Client: The target is a Rieske 2Fe-2S domain-containing protein from Pseudomonadota.

Target sequence: MKTSELIAAGETYLCEVADVPEGGAKRVELAGRPPIGVFNLDGALHAIDDTCSHGNASLCDGEIDTEDGIVACPYHEGCFDIRTGAAVSAPCILPVRVWPISIVDGKVYLDEESR

Starting minibinder: QRSPAGRREYRRAMIHVTRVAKEVKAAARGQATEAELEAAILPQLSPLEREAFLENPEPLMLLQ

Predicted complex (target, then binder):
Amino acid sequence: MKTSELIAAGETYLCEVADVPEGGAKRVELAGRPPIGVFNLDGALHAIDDTCSHGNASLCDGEIDTEDGIVACPYHEGCFDIRTGAAVSAPCILPVRVWPISIVDGKVYLDEESR
Amino acid sequence: QRSPAGRREYRRAMIHVTRVAKEVKAAARGQATEAELEAAILPQLSPLEREAFLENPEPLMLLQ
Repeated sequence: MKTSELIAAGETYLCEVADVPEGGAKRVELAGRPPIGVFNLDGALHAIDDTCSHGNASLCDGEIDTEDGIVACPYHEGCFDIRTGAAVSAPCILPVRVWPISIVDGKVYLDEESR
Repeated sequence: QRSPAGRREYRRAMIHVTRVAKEVKAAARGQATEAELEAAILPQLSPLEREAFLENPEPLMLLQ
């Protein structure tokens, strides 16, 4: 499937790869849906919901531990696995969604299958 | 307000505590009281982990 067919099939642009340096994150605001956080772990980008499942905090504002692949929610320090969206420590219990992505020409898109 | 290393140590402790709590609850299959779950969880924790658990046990007792 060509790049233009992926975009035409409803892939949503998120950000540039360059917007997310290693160990960093980018909060992406999207019309009509909750924001998505794009995280860089060791050069690989991962997208998860930006809204913490416990307290409505922005996970992109949280402390990222690239060695353990987790982000700590800034409000109560509960942690999520960035790769899987799992809540890995209290007080966070419910996971956040993981949004598979595609990178085309240095641009990051949501995969249509990530529904 | 700890150093970065201290925050990492605490986070790793809470991750382990959370894993133990989930495993104990899964093994009980909803058939244990909170007191019984706590009694099964605490012996599996280090002193640091036990302190962390006792500071805020309620989220760890939730069914997940």

Consultant: All structures and outcomes here are computed predictions, with no experimental check.

Client: The first mutant changes the binder's R to D at position 12 and T to S at position 18. What happens?

Consultant: It is a predicted loss, so the start remains the running best. In binder helix 1, R12 forms salt bridges with target E67 and D68, while T18 rests against target S89 and hydrogen-bonds to the backbone of target A90. The mutant cannot be placed reliably. Aspartate may be repelled by the acidic loop, and serine lacks threonine's methyl group, but their effects cannot be separated.

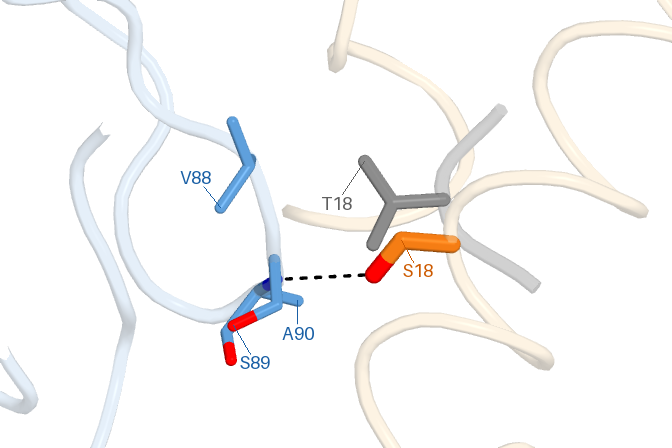
T to S at position 18 near target V88, S89 and A90, with the old side chain gray, the new one orange and target residues blue. Each close-up shows one of several predicted models, with close polar atoms joined by dashes; a bond that most other predictions lack is treated as absent in the text.

Client: What about I to L at position 15 and L to F at position 62?

Consultant: A predicted loss. Binder I15 lies against target V88, and binder L62, in helix 3, against target I93. Both replacements stay hydrophobic, so shape may matter, though no dependable complex emerges to show how.

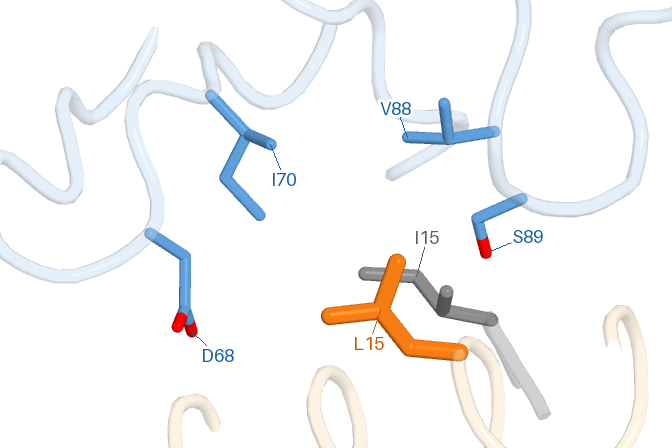
I to L at position 15, with target D68, I70, V88 and S89.

Client: And R to A at position 8 with R to I at position 12?

Consultant: That pair gives a predicted loss. Binder R8 forms salt bridges with target D65 and E67, and binder R12 with target E67 and D68. Neither replacement can pair with a carboxylate, which may explain why the mutant's placement is uncertain.

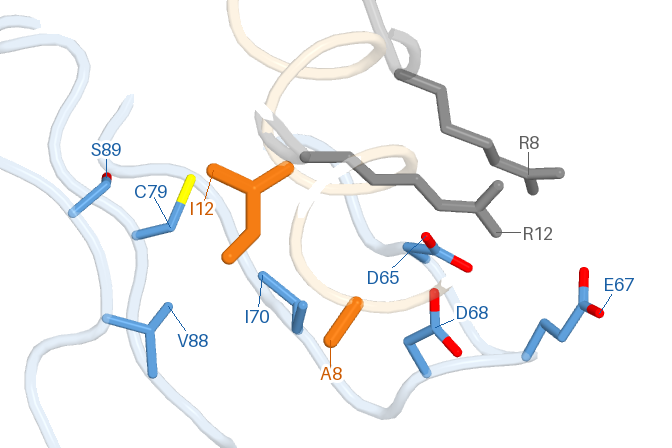
R to A at position 8 and R to I at position 12, with target residues including D65, E67 and D68.

Client: How does P to R at position 4 with P to K at position 57 fare?

Consultant: It brings a predicted gain and becomes the running best. Neither proline has a steady target contact. The new R4 forms a salt bridge with target E63, while K57 finds no lasting partner. Binder R8 adds a bridge to target D68 and binder M14 meets target A90, although binder R11 lets go of target D65 and binder Q64 of target I93. Added positive charge plausibly suits this acidic surface, and removing prolines may help the helices, but neither mutation can take the credit alone.

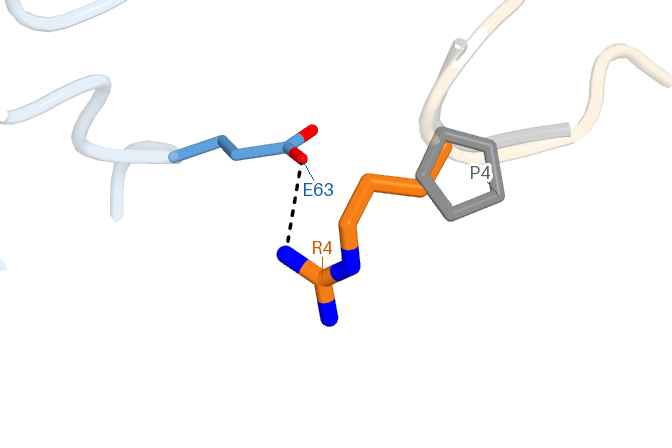
P to R at position 4, with target E63.

Client: What follows from R to E at position 4 and R to S at position 8?

Consultant: A large predicted loss. In the running best, R4 pairs with target E63, and R8 with target D65, E67 and D68. The mutant has no trustworthy docking. Glutamate probably sets like charges against each other, while serine is too short and neutral to replace arginine.

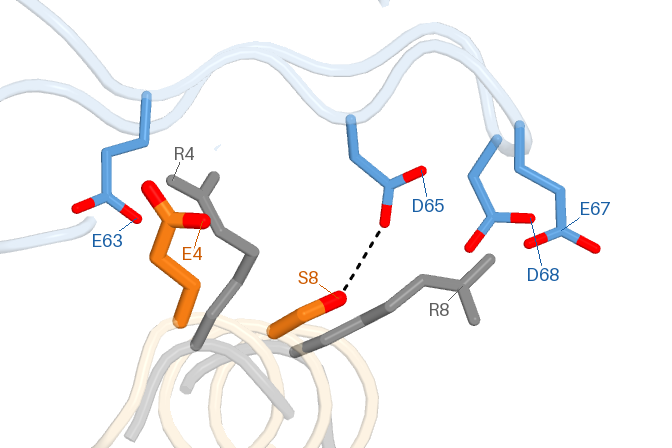
R to E at position 4 and R to S at position 8, with target E63, D65, E67 and D68.

Client: Take H to R at position 16 and K to M at position 25.

Consultant: This is a predicted gain, and both mutations join the running best. Neither helix 1 position touches the target steadily, before or after. Elsewhere, binder L63 settles against target I93, but the contacts offer no direct explanation.

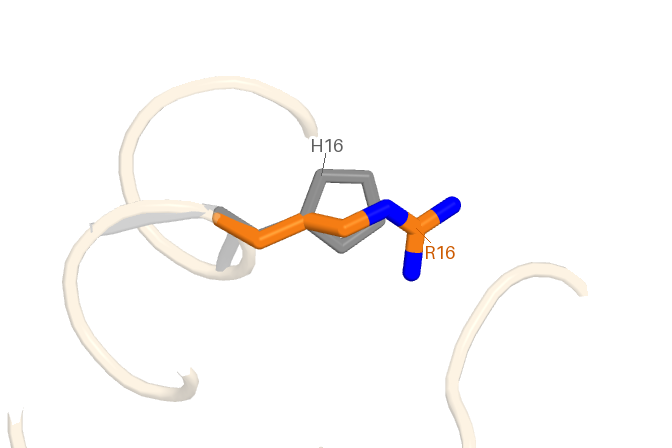
H to R at position 16, with no target residue near enough to draw.

Client: What about R to N at position 11 and R to H at position 12?

Consultant: The result is a predicted loss. Binder R11 bridges to target E63 and leans on target C79; asparagine keeps only the latter contact. At binder position 12, histidine touches and hydrogen-bonds to target D68 where arginine makes a salt bridge. Shorter, largely neutral side chains seem to be poor substitutes for charge pairing here.

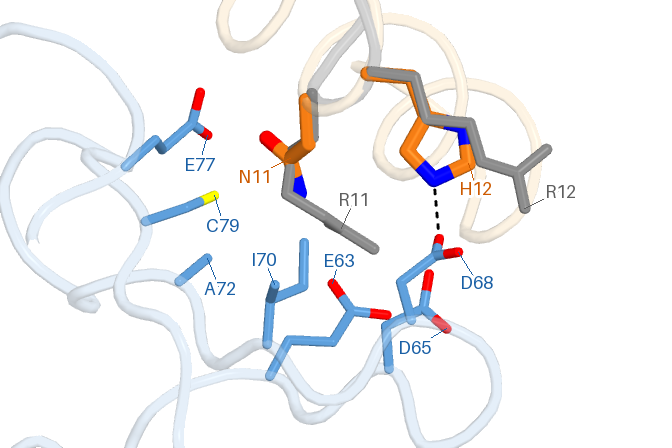
R to N at position 11 and R to H at position 12, with target residues including E63, D68 and C79.

Client: And R to V at position 11 with L to W at position 62?

Consultant: The predicted loss is large. Valine cannot reproduce binder R11's salt bridge to target E63, and tryptophan adds bulk where binder L62 only grazes target I93. Either could contribute, and the mutant's position on the target is unresolved.

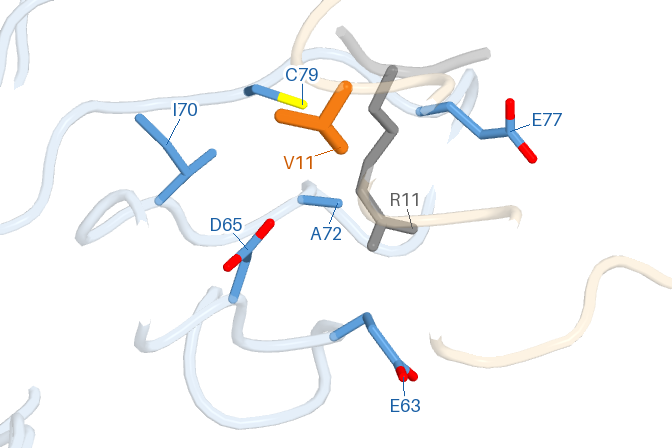
R to V at position 11, with target residues including E63, D65 and C79.

Client: How about M to Y at position 14 and L to T at position 62?

Consultant: It comes out as a predicted loss. Binder M14 touches target A90, whereas tyrosine spreads across target E77, S89 and A90 and hydrogen-bonds to the A90 backbone. Threonine, like leucine, just brushes target I93. Binder R11 and L63 also add contacts, so the richer interface does not explain the outcome.

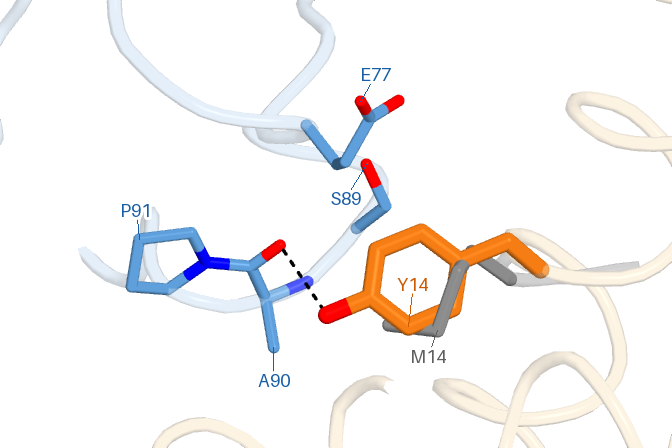
M to Y at position 14, with target E77, S89, A90 and P91.

Client: What do R to L at position 11 and T to F at position 18 do?

Consultant: They produce a large predicted loss, with no reliable bound arrangement. Leucine lacks the charge that pairs with target E63. Phenylalanine has no hydroxyl to offer the backbone of target A90 and may crowd the loop around target S89.

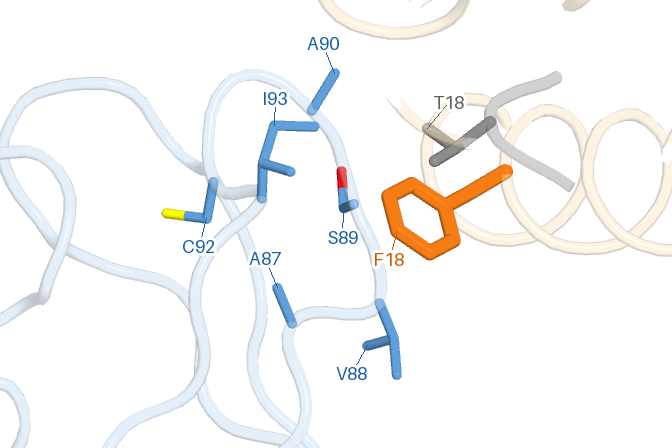
T to F at position 18, with target residues including V88, S89 and A90.

Client: And I to R at position 15 with L to R at position 62?

Consultant: The prediction is essentially unchanged, and the running best stays. Binder R15 keeps isoleucine's contact with target V88, reaches target I70 and forms a salt bridge with target D68. Binder R62 remains at the fringe of target I93. Arginine's hydrocarbon stem may stand in for isoleucine, but the added contacts bring no net benefit in this pair.

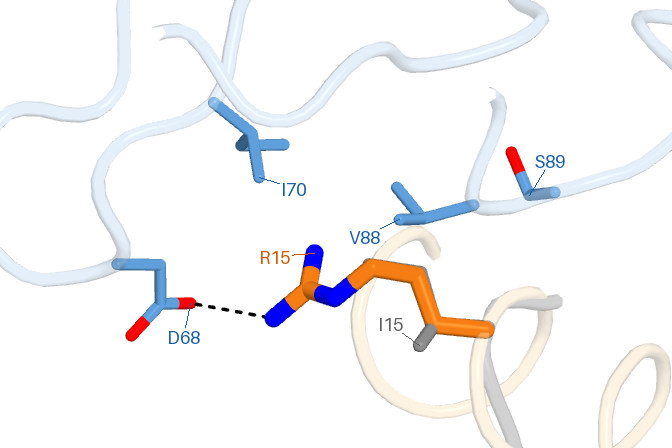
I to R at position 15, with target D68, I70, V88 and S89.

Client: What about R to K at position 4 and L to Y at position 60?

Consultant: A large predicted loss results. Lysine keeps the charge but hardly reaches target E63, so that salt bridge disappears. Tyrosine, in binder helix 3, retains leucine's contact with target A90 and adds a hydrogen bond to its backbone. Lysine's shorter reach or tyrosine's bulk could be responsible.

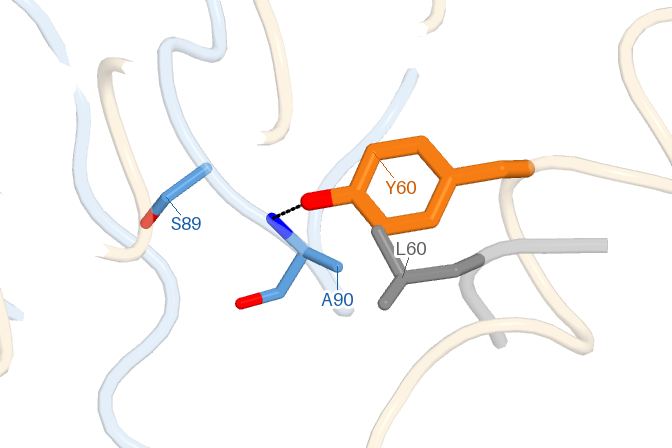
L to Y at position 60, with target S89 and A90.

Client: Consider R to Y at position 8 and M to Y at position 14.

Consultant: This mutant shows a large predicted loss. It replaces binder R8, which bridges to target D65, E67 and D68, and binder M14, which touches target A90. No convincing complex forms in the prediction. The earlier mutant containing Y14 loses less, which points toward position 8, though the accompanying mutations differ.

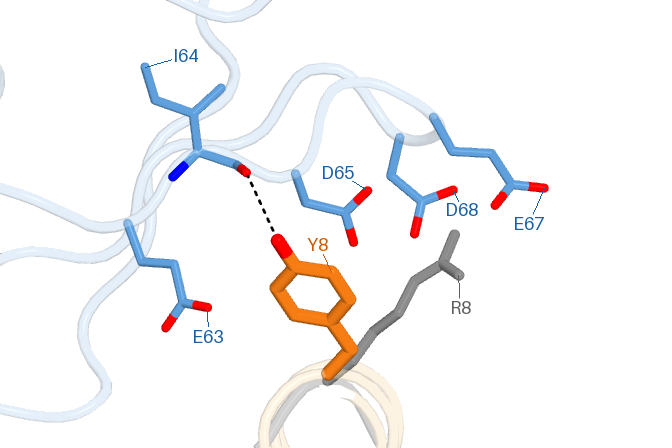
R to Y at position 8, with target E63, I64, D65, E67 and D68.

Client: What if R to Y at position 8 comes with P to I at position 59?

Consultant: Again the predicted loss is large. Tyrosine merely skims target D65, and arginine's salt bridges are gone. Isoleucine keeps proline's contact with target P91 and adds target I93. Both Y8 mutants fare badly, suggesting that the acidic loop needs a positive partner here.

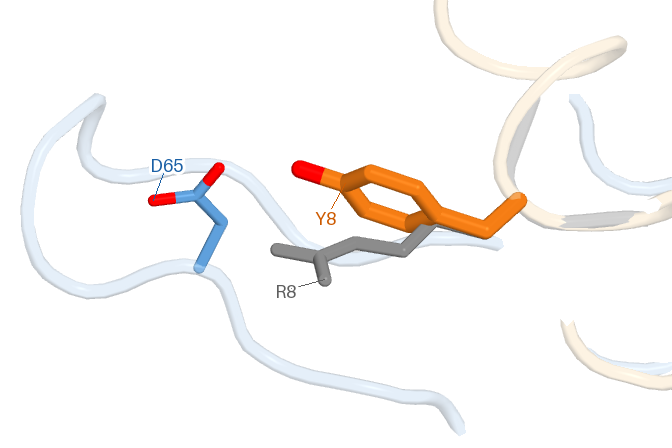
R to Y at position 8 near target D65, with the old binder laid onto the new pose.

Client: How do Q to E at position 31 and L to V at position 60 fare?

Consultant: They yield a predicted gain and enter the running best. Binder position 31, in a loop, has no steady target contact either way. Valine has only a marginal contact with target A90, where leucine sits against it. Meanwhile binder R11 regains its bridge to target D65 but lies less closely against target E63. A smaller residue at 60 might let the binder settle differently, but neither mutation is isolated.

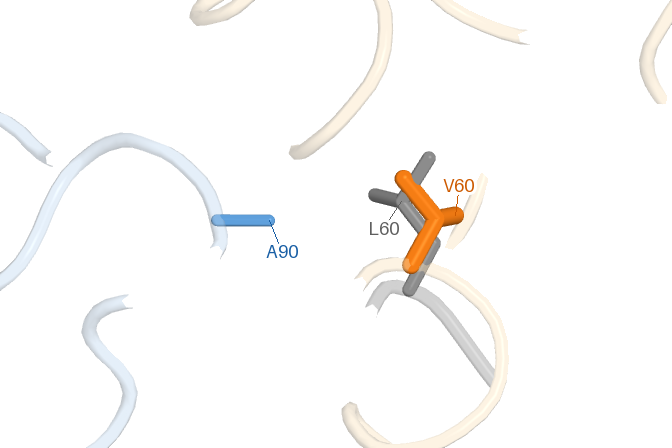
L to V at position 60, with target A90.

Client: And R to I at position 12 with I to P at position 15?

Consultant: That is a large predicted loss, with no dependable placement. Isoleucine cannot keep the salt bridges to target E67 and D68. Proline replaces the side chain resting on target V88 and, lacking a backbone NH, may disrupt helix 1.

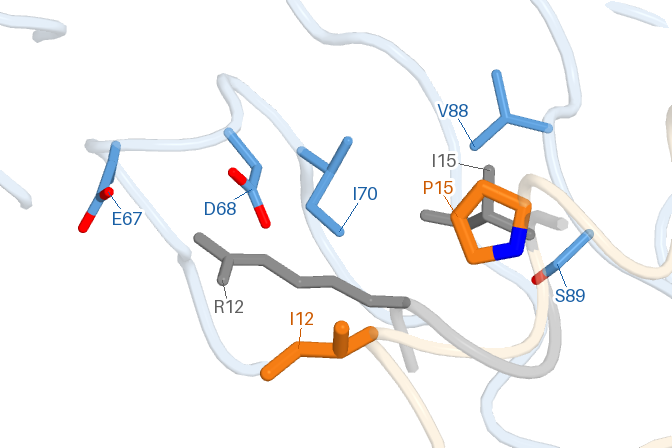
R to I at position 12 and I to P at position 15 near target E67, D68 and V88, with the mutant laid onto the earlier design's pose.

Client: What about I to S at position 15 and L to A at position 62?

Consultant: Together they give a large predicted loss. Serine exchanges isoleucine's hydrophobic contact with target V88 for a hydrogen bond to its backbone. Alanine, like leucine, scarcely meets target I93. Lost packing at binder position 15 is a plausible cause, although alanine could also weaken the binder's own fold.

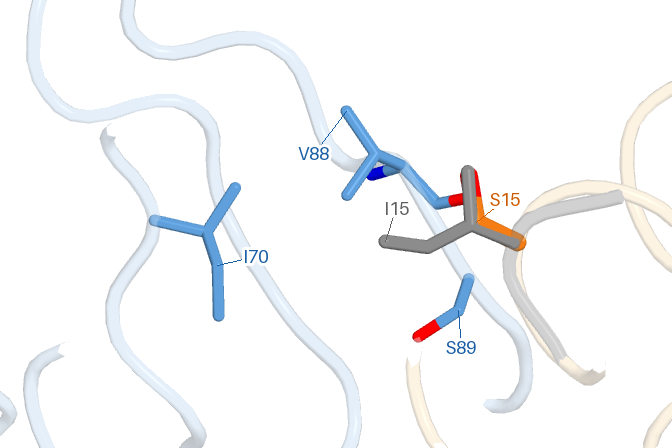
I to S at position 15, with target I70, V88 and S89.

Client: Which design is best overall?

Consultant: The one carrying P to R at position 4, H to R at position 16, K to M at position 25, Q to E at position 31, P to K at position 57 and L to V at position 60. It is a large predicted gain over the start, with a confidently modelled interface.

Its sequence: QRSRAGRREYRRAMIRVTRVAKEVMAAARGEATEAELEAAILPQLSPLEREAFLENKEPVMLLQ

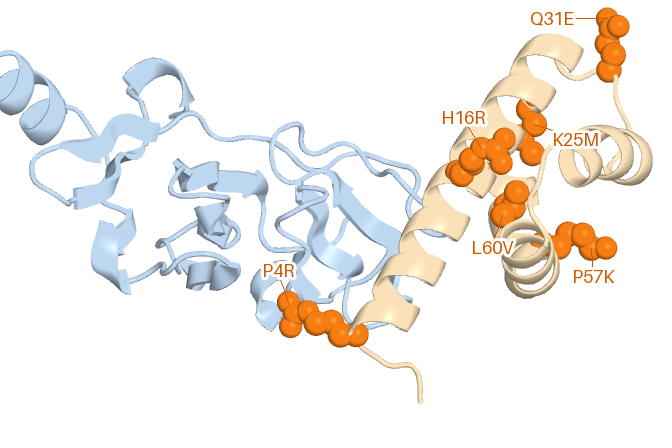
The whole final complex, with the target pale blue, the binder pale orange and side chains that differ from the start as orange spheres.

Client: So what does this target want from a binder?

Consultant: The predictions favor a helix presenting arginines to the target's acidic strand and loop: binder R7 to target E63, R8 to target D65 and E67, R11 to target E63 and D65, and R12 to target E67 and D68. Arginine also appears preferable at binder position 4, although its salt bridge is not a steady feature of the final interface.

Beside these charges, they favor compact packing: binder I15 against target V88, binder T18 against target V88 and S89 with a hydrogen bond to the A90 backbone, and binder P59 against target P91. Position 15 seems to need suitably shaped hydrocarbon bulk, which arginine may also supply.

They disfavor neutral or acidic replacements for the interface arginines, serine or proline at binder position 15, and aromatic rings at 14, 18, 60 or 62. These preferences are inferred from paired mutations, and extra contacts alone do not ensure a predicted gain.